Scientist: The target is an Mth938-like domain-containing protein from Rhodobacterales. The site spans its N-terminal strand, nearby strands and loops, and a helix.

Target sequence: MRLTEIDFGAAQPVEGYGPGFFRIGGQAHDAPLLVVPGQVRTWGGYEDAEALLELVGQVDVVFIGTGGAVAHIPAGLRTRLEEAGLGVEIMDSPAACRTYNVLLSEQRRVALAVLPVG

Starting minibinder, 83 residues: REAELESVDFEALKEAARENDGEEIPLEDDIGQAILDAFGIEIPEGAEVNAYYFLSDDEENVLIIFVVEQDGESVKNFRIRAN

Colleague: Every structure and binding outcome we discuss is computed rather than measured.

Scientist: Take Phe54Trp with Arg79Ala, both in binder strands. Phe54 rests against target Arg98, while Arg79 touches target Phe8 and pairs backbones with target Ile6.

Colleague: This variant is a better predicted binder and becomes the incumbent, the design that further changes build on. Trp54 hydrogen-bonds to the target backbone at Val14 and Glu15 and contacts target Tyr17, Cys97 and Arg98. Binder Gly22 gains a backbone bond to target Tyr17, and Ala79 keeps the old contacts. The larger ring, with its NH donor, plausibly helps, though neither change is isolated here.

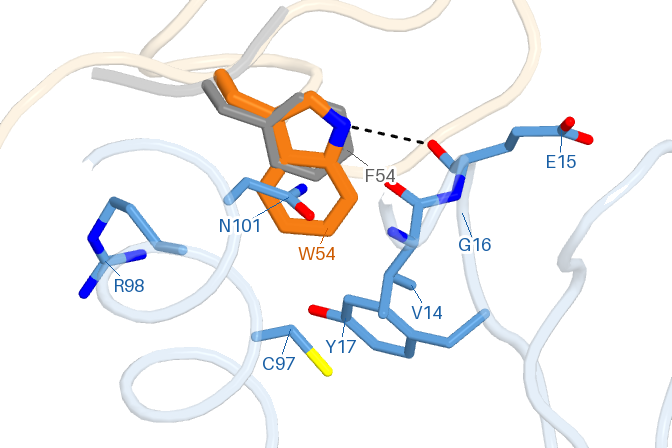
Phe54Trp, old side chain gray and new orange, with target residues including Val14, Glu15, Tyr17 and Arg98 in blue. Here and below, any dashes link polar atoms that lie close in one sampled model; the description keeps to bonds found in a majority of the models.

Scientist: What about Asp21Trp with Tyr52Arg? Loop residue Asp21 forms a salt bridge with target Arg98. Strand residue Tyr52 lies against target Glu15 and Gly16 and hydrogen-bonds to target Arg23.

Colleague: Together they are predicted to weaken binding. Trp21 touches target Arg98 without pairing charges, Arg52 puts a positive charge beside target Arg23, and binder Gly22 and Trp54 lose their hydrogen bonds. Both changes probably suit these arginines poorly.

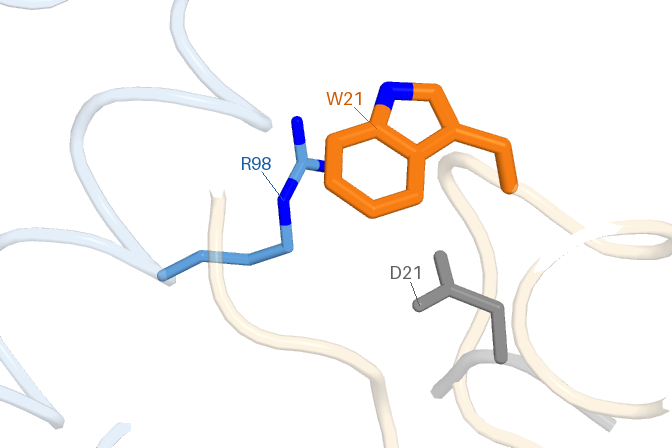
Asp21Trp beside target Arg98, with the old binder laid onto the new pose.

Scientist: And Arg81Ile with Ala82Asp, in the binder's last strand? Arg81 pairs backbones with target Thr4, touches target Ile6 and hydrogen-bonds to target Ser105. Ala82 grazes the target's N-terminus.

Colleague: That is a predicted loss. Ile81 keeps the other contacts but drops the bond to target Ser105, and binder Asn77 loses one to target Glu15. Asp82 makes little contact, so it probably offers no compensation.

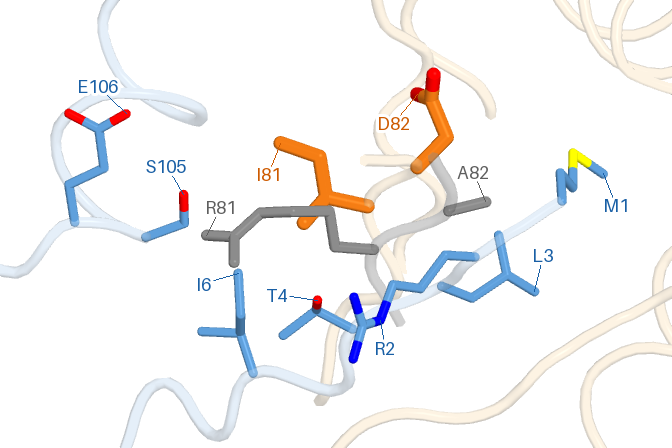
Arg81Ile and Ala82Asp near target Arg2, Leu3, Thr4, Ile6 and Ser105.

Scientist: How do Ala3Ile and Leu5Phe fare in the first strand? Ala3 pairs backbones with target Leu3, and Leu5 does so with target Met1 while touching both.

Colleague: Predicted binding is about the same. The backbone pairing survives and Ile3 adds contact with target Leu3, perhaps offset by losses elsewhere, including binder Arg1's salt bridge to target Glu5.

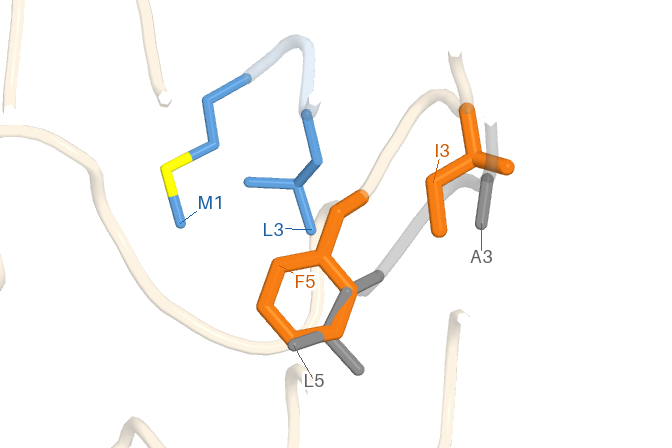
Ala3Ile and Leu5Phe beside target Met1 and Leu3.

Scientist: Binder Phe39, in the second helix, covers target Leu3, Thr4 and Glu5. What does Phe39Ile do?

Colleague: It makes little predicted difference, so the incumbent stays. Ile39 touches only target Leu3, suggesting that the ring's extra reach is dispensable.

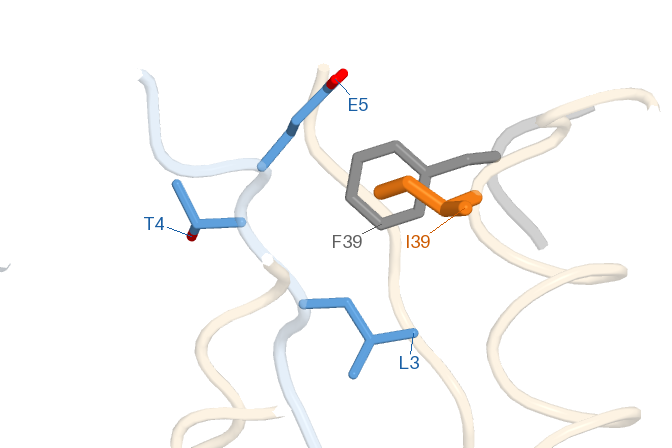
Phe39Ile beside target Leu3, Thr4 and Glu5.

Scientist: What of Asp21Glu, at the loop's salt bridge to target Arg98?

Colleague: A large predicted gain makes this the incumbent. Glu21 keeps the bridge and adds a hydrogen bond to target Tyr17. Its extra methylene probably lets the carboxylate reach both partners comfortably.

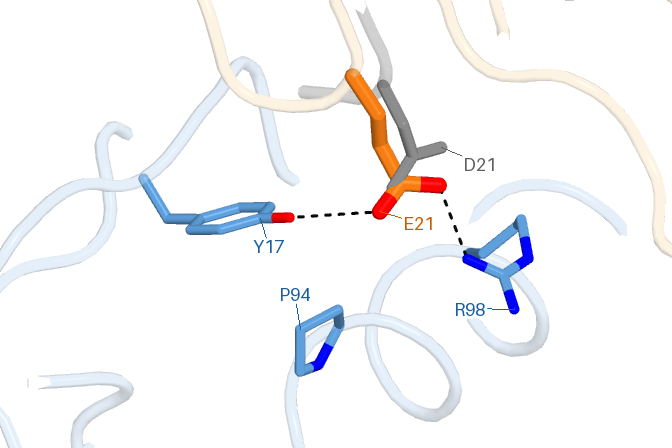
Asp21Glu near target Tyr17, Pro94 and Arg98.

Scientist: Consider Glu21Trp with Trp54Met. Glu21 links target Tyr17 and Arg98, while Trp54 touches both and bonds to the target backbone.

Colleague: This is expected to be a weaker binder. Trp21 lies against target Glu15, Gly16, Tyr17 and Arg98, and Met54 against target Arg98 and Asn101. That packing apparently cannot replace the lost salt bridge and hydrogen bonds.

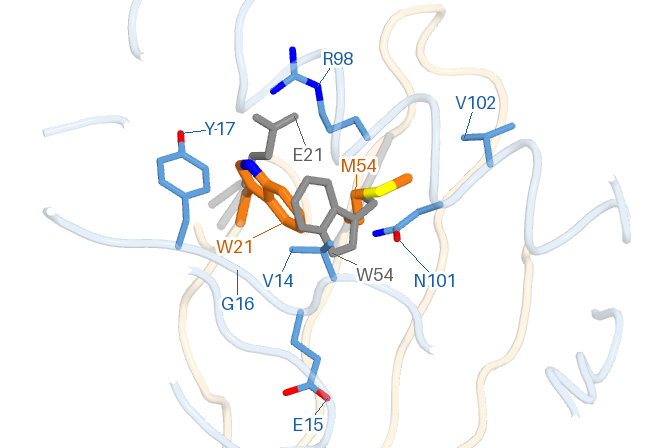
Glu21Trp and Trp54Met near target Glu15, Tyr17, Arg98 and Asn101.

Scientist: And Glu21Gln alone, placing an amide where the acid meets target Tyr17 and Arg98?

Colleague: It is a poorer predicted binder. Gln21 hydrogen-bonds to target Arg98, but the salt bridge and the bond to target Tyr17 are gone. Since the side chains are similar in size, charge seems to matter.

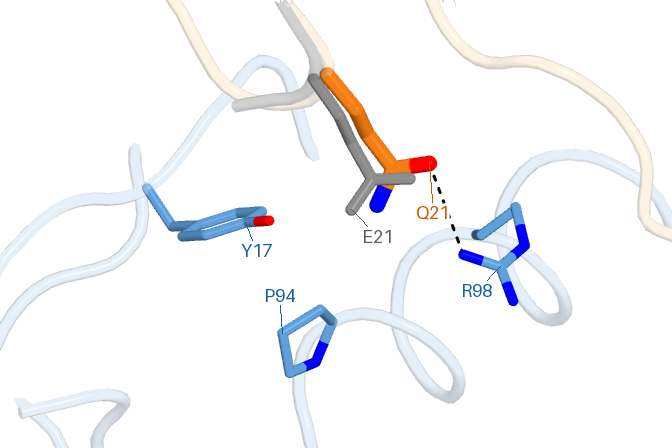
Glu21Gln near target Tyr17, Pro94 and Arg98.

Scientist: Binder Arg81 pairs backbones with target Thr4 and touches target Ile6. What happens with Arg81Trp?

Colleague: The change is predicted to weaken binding. Trp81 keeps those contacts, reaches target Val102 and hydrogen-bonds to target Ser105, so the contacts don't explain the loss.

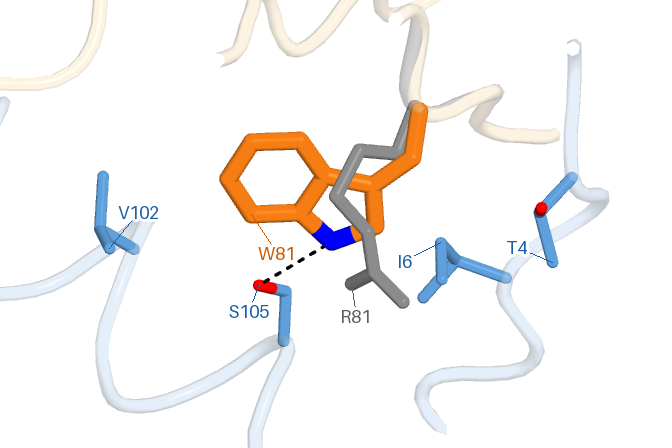
Arg81Trp near target Thr4, Ile6, Val102 and Ser105.

Scientist: How about Leu5Ser, where leucine sits against target Met1 and Leu3?

Colleague: Expected binding holds steady. Ser5 gives up that packing but keeps the backbone bond to target Met1, which may be what counts here.

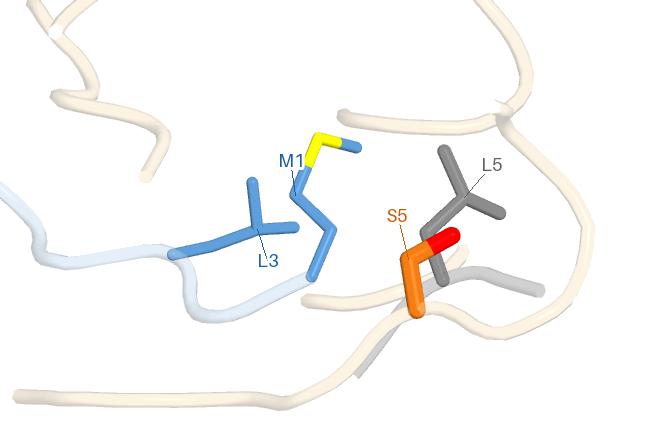
Leu5Ser beside target Met1 and Leu3.

Scientist: And Trp54Ala? The ring contacts target Val14, Glu15, Tyr17, Cys97 and Arg98.

Colleague: The predicted loss is large. Ala54 touches only target Arg98, the bonds to the target backbone vanish, and binder Glu21 loses its bond to target Tyr17. The tryptophan probably anchors this whole patch.

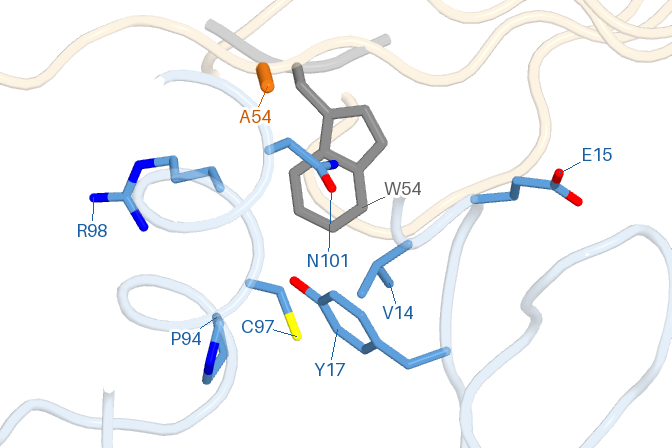
Trp54Ala near target Val14, Glu15, Tyr17, Cys97 and Arg98.

Scientist: Take Leu5Met with Ile35Met. Leu5 touches target Met1 and Leu3, and Ile35 meets that same leucine from the binder's second helix.

Colleague: There is no clear predicted gain or loss. Both methionines contact target Leu3, which seems to accept varied hydrophobic neighbours.

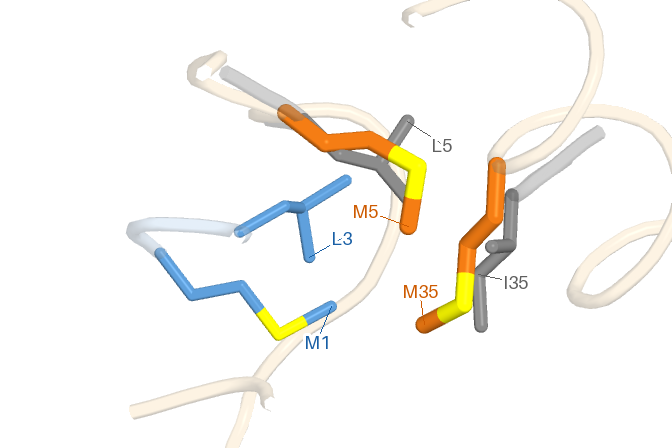
Leu5Met and Ile35Met beside target Met1 and Leu3.

Scientist: What about Glu69Gly with Ser74Asp, both in strands? Glu69 forms a salt bridge with target Arg23, and Ser74 just brushes target Gly26.

Colleague: Predicted binding stays level. Neither new residue keeps a steady target contact, so that bridge appears dispensable.

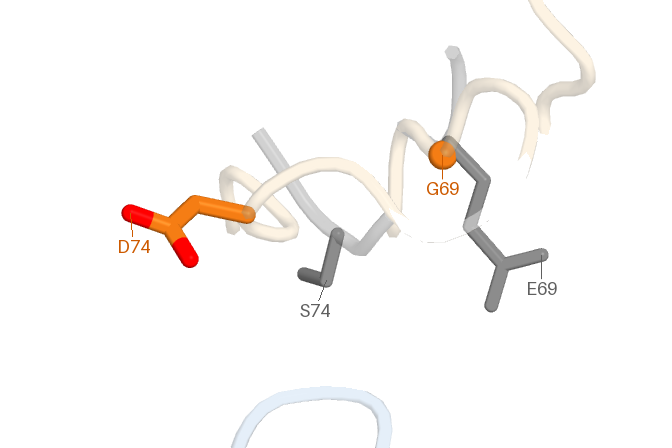
Glu69Gly and Ser74Asp, with the old binder laid onto the new pose and no target residue close enough to draw.

Scientist: And Leu5Val with Glu21Trp? Leu5 contacts target Met1 and Leu3, and Glu21 bonds to target Tyr17 and Arg98.

Colleague: This variant is expected to be a much weaker binder. Val5 keeps its backbone bond. Trp21 rests on target Pro94 and Arg98 without the acid's polar links, and binder Trp54 loses its bond to target Glu15. Given position 5's tolerance, Glu21Trp is the likelier cause.

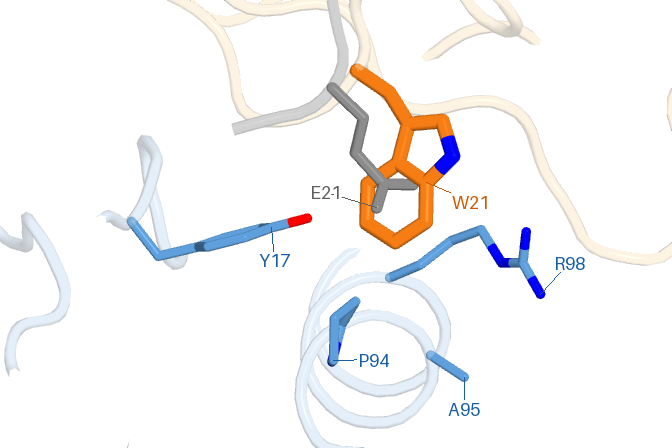
Glu21Trp near target Tyr17, Pro94, Ala95 and Arg98.

Scientist: Consider Phe39Ile with Phe78Pro. Phe39 touches target Leu3 and Thr4, while loop residue Phe78 has no lasting target contact.

Colleague: The pair is predicted to strengthen binding and gives the new incumbent. Ile39 touches target Leu3, Pro78 makes no steady contact, and binder Ile80 gains contact with target Glu5. Phe39Ile alone is neutral in an earlier incumbent, so proline may help by stiffening the loop before the last strand, but the contacts don't settle it.

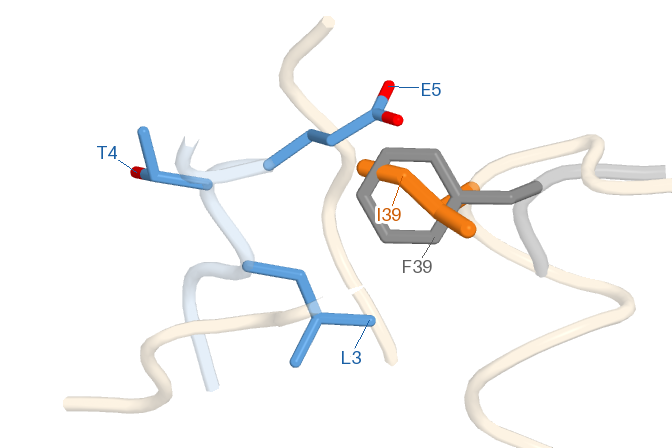
Phe39Ile near target Leu3, Thr4 and Glu5.

Scientist: Binder strand residue Val67 leans on target Glu15. What does Val67Asn do?

Colleague: It leaves predicted binding essentially unchanged. Asn67 only skims target Glu15 and Gly26, and binder Tyr52 and Glu69 lose their polar links to target Arg23, suggesting those contribute little.

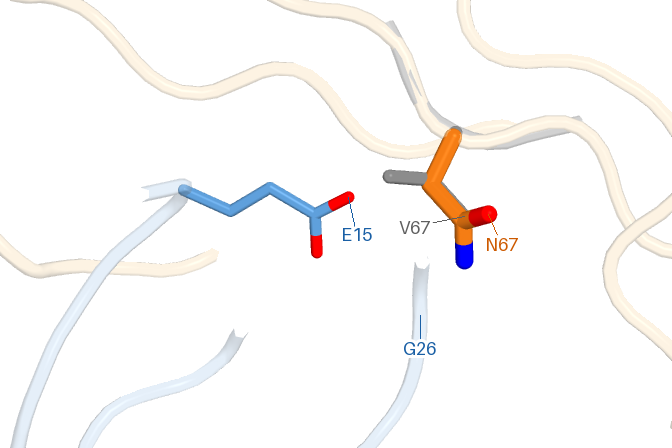
Val67Asn near target Glu15 and Gly26.

Scientist: And Gly22Ser with Tyr52Thr? Loop residue Gly22 pairs backbones with target Tyr17, and Tyr52 spans target Glu15, Gly16 and Arg23.

Colleague: The result is a poorer predicted binder. Ser22 touches target Tyr17 without the backbone bond. Thr52 bonds to target Glu15's backbone, but binder Trp54 loses its hydrogen bonds. Losing either glycine's flexibility or tyrosine's broad ring could unsettle this patch.

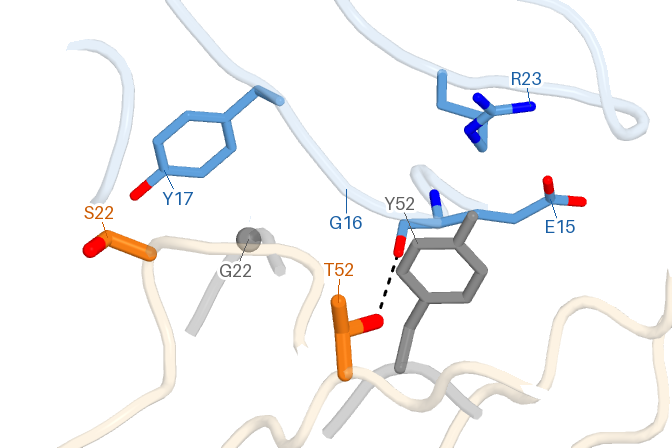
Gly22Ser and Tyr52Thr near target Glu15, Gly16, Tyr17 and Arg23.

Scientist: Which design is best overall?

Colleague: The one carrying Asp21Glu, Phe39Ile, Phe54Trp, Phe78Pro and Arg79Ala. It is a far better predicted binder than the start, with a confidently modelled interface.

Final sequence: REAELESVDFEALKEAARENEGEEIPLEDDIGQAILDAIGIEIPEGAEVNAYYWLSDDEENVLIIFVVEQDGESVKNPAIRAN

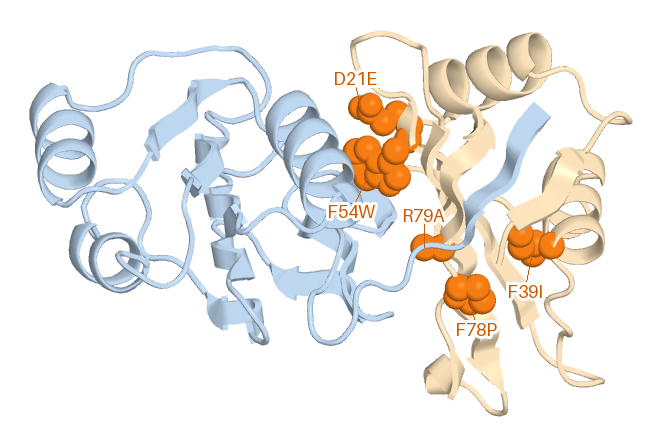
The final complex, target pale blue and binder pale orange, with side chains that differ from the start as orange spheres.

Scientist: So what does this target want from a binder?

Colleague: The predictions favor tryptophan at binder position 54, bonding to the backbone of target Val14 and Glu15, and glutamate at 21, linking target Tyr17 and Arg98. They support keeping binder Gly22 and Tyr52 nearby, and Ile39 with Pro78, though that evidence comes from paired changes. The binder's first and last strands pair backbones with the target's N-terminal strand, where binder position 5 tolerates varied side chains and 81 does best as arginine. The predictions disfavor shrinking binder Trp54, removing the charge at 21 and, probably, placing a positive charge beside target Arg23.